A leucine lies exposed on one strand of our target, the NusG-like N-terminal domain-containing protein from Collinsella, in a site that mixes hydrophobic side chains with charged ones. Against it sits a 69-residue helical minibinder. Nothing here is measured: the structures and the binding effects are all computed predictions.

The target: MTDNRQGWYAVHVGVGREEAMASRISRVLQGCGLEEAFFPKFEVEQKFHGEWKRVLKPLWPGYIIVATRLPDALVKGCAELSEYAHVVEVGGEPAALVSPAAELVRAWTDPGDRVVSLSTGVKERDNMTVLQGPLVGSEHLIETMNRHKGIAVLGVDGLDGKGRMRIGLRVLPGDKISNIDF

The starting binder: MSAEELFEAFKKMSKKSRKKFLKVLLKALKAYRKYLKKYGGSEEDQREFRELVAIFIEFYEEELEKAEQ

That leucine is L131. From the binder's third helix, V53 and F56 rest on it, I57 meets target T120 and Q132, Y60 lies against L172, P173 and I177, and E61 pairs with R170. From the second helix, L26 covers target V122, while K30 and R33 form salt bridges with target E124 and E139. All edits are to the binder.

We start with L64→Y, and predicted affinity improves. The leucine, late in helix 3, rests on target P173, whereas the tyrosine only grazes K176, I177 and I180. Elsewhere, binder E65 gains a salt bridge to target R170, and Y60 loses its hydrogen bond to the P173 backbone. With the ring so lightly engaged, the gain may reflect this wider resettling. Y64 enters the working design.

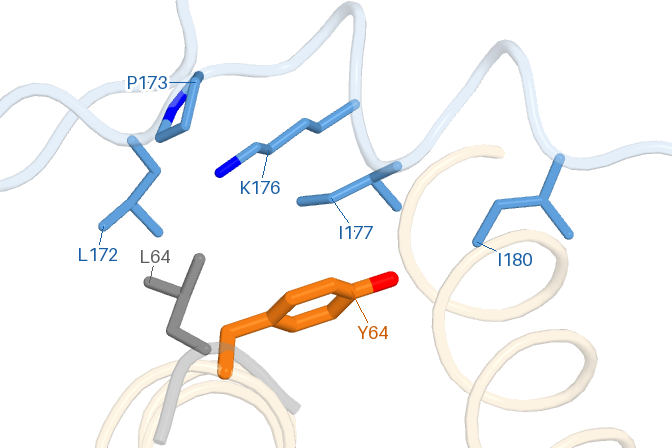
L64→Y, with the old side chain in gray, the new one in orange, and target L172, P173, K176, I177 and I180 in blue. Only one of the repeated predictions is pictured each time, with dashes for its possible hydrogen bonds; the text follows the consensus of the predictions, so the two can differ.

K23→R goes down as neutral for predicted affinity. On helix 2, the lysine lies along target I177, S178, I180 and F182, hydrogen bonding to the backbone of S178 and I180. Arginine still touches those two but drops the hydrogen bonds, which suggests they are not essential. The lysine stays.

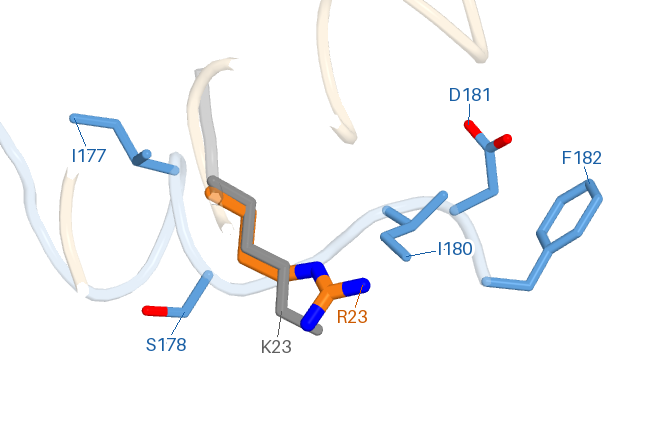
K23→R beside target I177, S178, I180, D181 and F182.

In a word, the prediction for E63→W is neutral. Neither side chain at this helix 3 position holds a lasting contact with the target. The binder does shift, bringing I57 onto target L172 and Y60 onto V122 while K23 leaves S178. Those changes may cancel, and the edit is set aside.

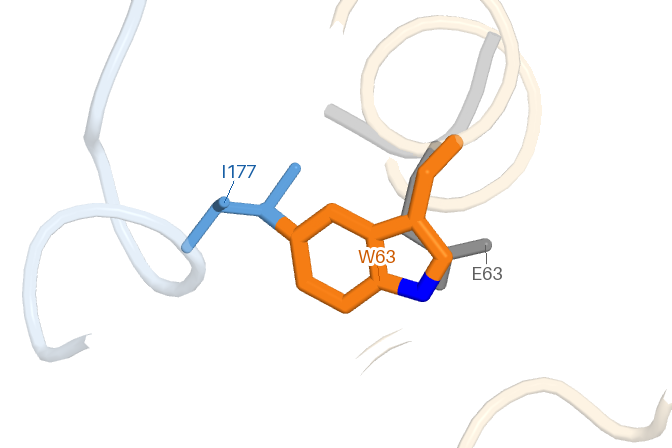
E63→W near target I177, with the old binder laid onto the new pose.

The K19→E + K30→E design is predicted to bind far worse than the working design. Binder K19 had leaned on target I180, and K30 had paired with E124; now the binder cannot be placed reliably at all. Repulsion between E30 and target E124 is plausible, but with two charges reversed on helix 2, I can't apportion the damage. Both lysines stay.

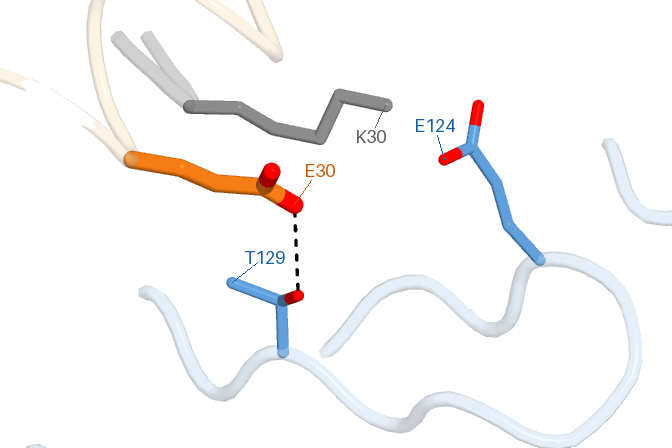
K30→E, one edit of the pair, with target E124 and T129.

With V53→A, computed affinity rises. Alanine still reaches target L131 from helix 3, and binder L26 now joins it there, also touching E124 while giving up I177. My reading is that trimming the branched valine lets the helices settle differently around the target's leucine. A53 is carried forward.

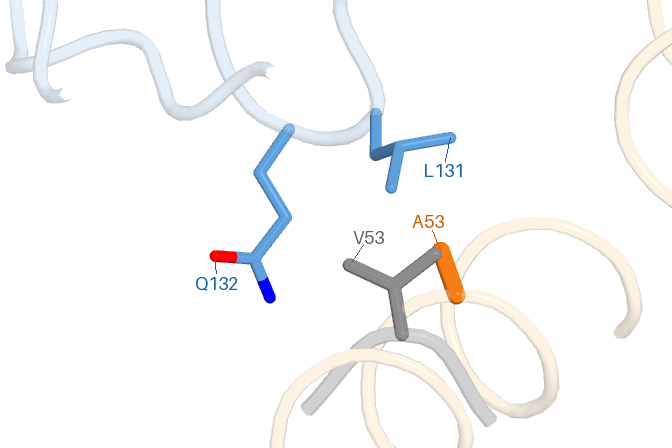
V53→A against target L131 and Q132.

L22→I comes out as affinity-reducing in the model. Neither residue at this helix 2 position keeps steady contact with the target, though binder K37 loses a hydrogen bond to the backbone of target G137. Beta-branched isoleucine may suit the helix less well, but the local contacts don't explain the result. L22 remains.

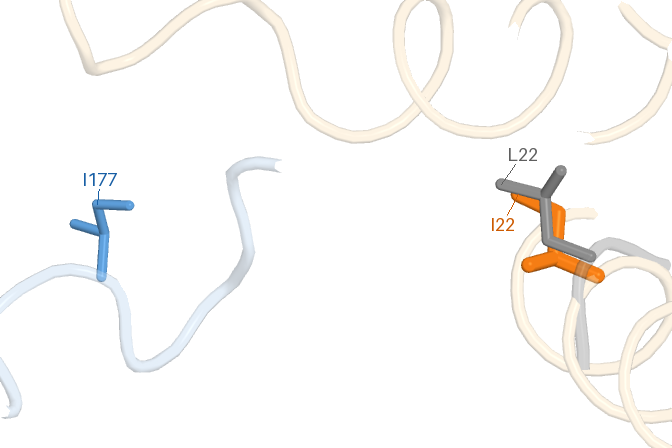
L22→I with target I177.

I'd sum up F56→Y + Y64→F as neutral for predicted binding. One ring on helix 3 gains a hydroxyl and the other loses one. Position 56 stays on target L131, and position 64, by now resting on P173, keeps that contact and adds G174. The rings may matter more than their hydroxyls, though opposing effects could be hidden. Neither edit is kept.

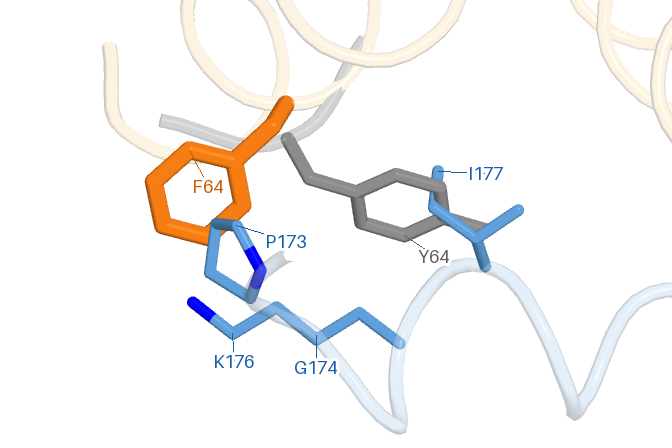
Y64→F, one edit of the pair, with target P173, G174, K176 and I177.

As modelled, the L26→N design looks like a far worse binder than the working design. The leucine reaches from helix 2 across target V122, E124 and L131, and with asparagine no dependable binding arrangement emerges. A polar amide is probably a poor substitute on this largely greasy patch. The edit is dropped.

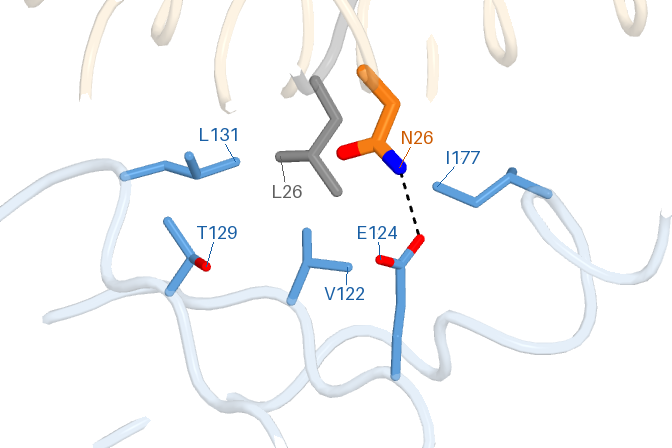
L26→N among target V122, E124, T129, L131 and I177.

Next is L26→A, and predicted affinity falls sharply. Again the binder has no trustworthy placement. Alanine is nonpolar and comfortable in a helix, so polarity alone cannot explain both results. More likely the position needs leucine's hydrophobic bulk to span target V122 and L131. L26 stays.

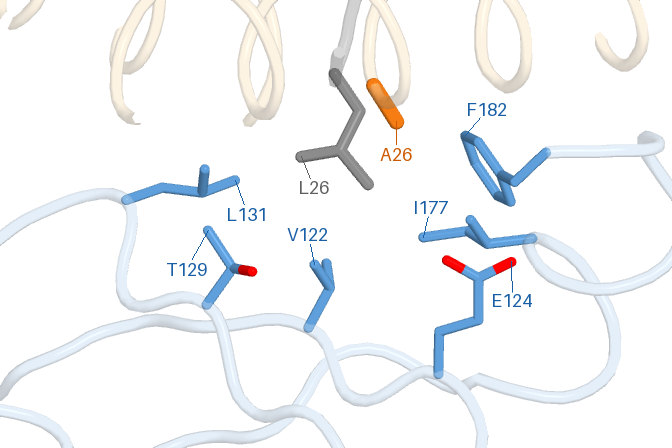
L26→A among target V122, E124, T129, L131, I177 and F182.

E65→R registers as affinity-neutral in the calculation. The glutamate, near the end of helix 3, has no persistent target partner at this stage, and arginine merely brushes P173. Binder K27 also picks up target F182. A position this peripheral seems able to take either charge, and the working design is unchanged.

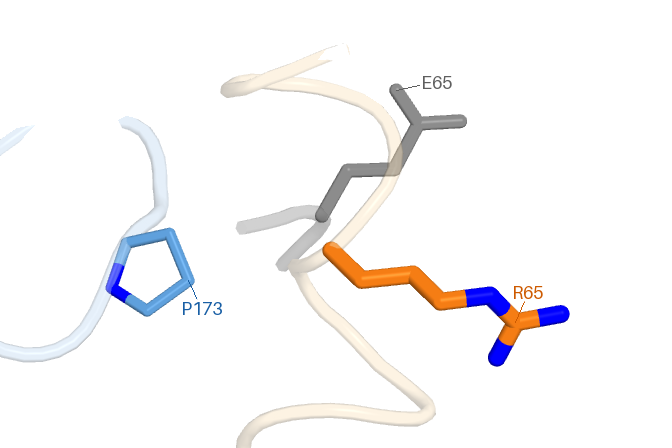
E65→R near target P173.

For E61→D, the prediction in a word is better. Glutamate pairs with target R170 and touches L172; aspartate, a methylene shorter, keeps only the salt bridge. Over on helix 2, K23 regains target S178, and L26 returns to I177 at the expense of E124 and L131. Perhaps the shorter link from helix 3 seats the whole binder more favorably. D61 is adopted.

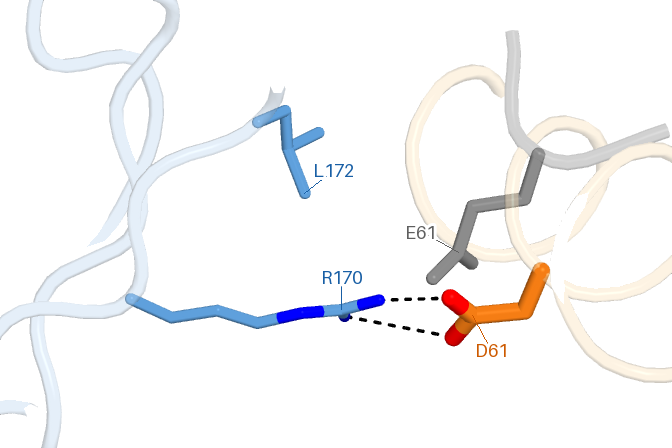
E61→D with target R170 and L172.

The K30→T design is expected to bind neither better nor worse than the working design. Lysine's salt bridge to target E124 disappears, while the threonine and binder R33 both settle against T129. So the bridge appears dispensable, or at least replaceable by modest packing. K30 is retained.

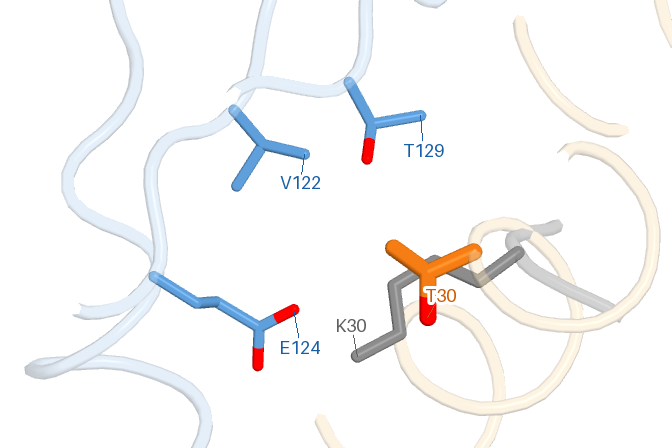
K30→T beside target V122, E124 and T129.

With K30→D, modelled affinity worsens. Aspartate also gives up the salt bridge and contacts target T129, even hydrogen bonding to it. Since threonine loses the bridge without penalty, the likelier trouble is a negative charge beside target E124. That also fits the earlier design containing K30→E. The edit is discarded.

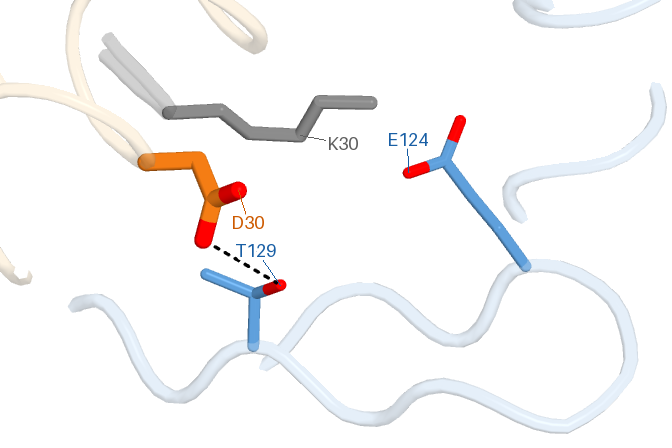
K30→D beside target E124 and T129.

K23→R + K37→N is computed to be affinity-enhancing. At position 23, arginine stays on target S178 but exchanges lysine's backbone hydrogen bonds and F182 contact for a salt bridge to D181. Farther along helix 2, where K37 had no steady partner, asparagine hydrogen bonds to target E139. Binder R33 releases E139 and lies against T129 and V136. K23→R alone was neutral, which makes N37 a tempting explanation, but that was in an earlier background, so the credit belongs to the pair. Both are kept.

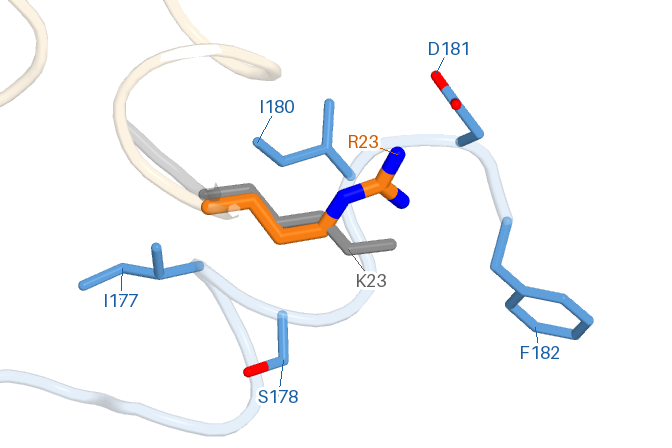
K23→R, one edit of the pair, with target I177, S178, I180, D181 and F182.

My word for the predicted binding of S42→T + E63→W is worse. Position 42, in a binder loop, has no lasting target contact as either residue. The tryptophan, unlike the glutamate it replaces, lies on target K176 and I177, and binder R23 and I57 gain contacts too. Added packing doesn't explain a loss, and tryptophan's earlier neutrality in another background doesn't settle which edit is responsible. Neither is carried forward.

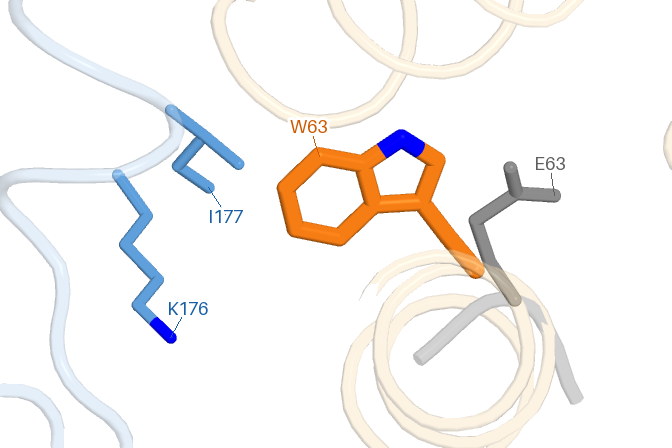
E63→W, one edit of the pair, with target K176 and I177.

The best design overall therefore carries K23→R + K37→N + V53→A + E61→D + L64→Y. It is predicted to bind far better than the start, through a confidently modelled interface.

Its sequence: MSAEELFEAFKKMSKKSRKKFLRVLLKALKAYRKYLNKYGGSEEDQREFRELAAIFIEFYDEEYEKAEQ

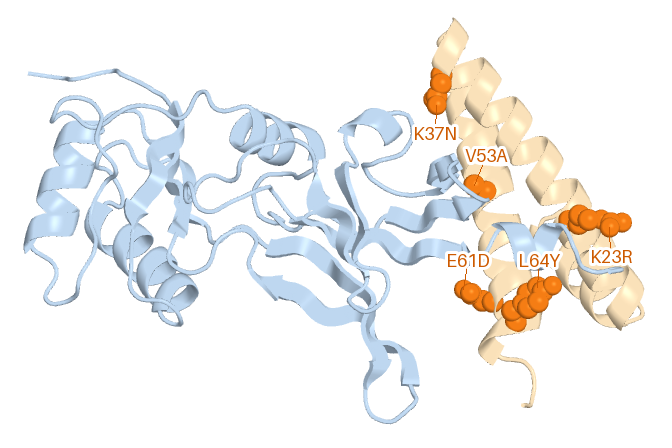
The final complex, with the target in pale blue, the binder in pale orange, and side chains that differ from the start as orange spheres.

What the predictions favor against this target is a hydrophobic center over its V122, L131, L172 and I177. Binder position 26 wants leucine's bulk, while 53 does better with alanine than valine. Around them, the rings of F49 and F56 lie on target L131, Y60 covers L172 and I177, and I57 meets T120 and Q132, although none of these four is edited alone. At 64, tyrosine is preferred to leucine, and phenylalanine appears tolerable in a paired edit.

Around that center, the predictions favor complementary polar groups: a short acid at binder 61 for target R170 and, taken together, arginine at 23 for D181 and asparagine at 37 for E139. Position 30 accepts lysine or threonine. Tryptophan at 63 and arginine at 65 bring no predicted benefit. The things to avoid are a small or polar residue at 26, isoleucine at 22, and an acid at 30 facing the target's E124.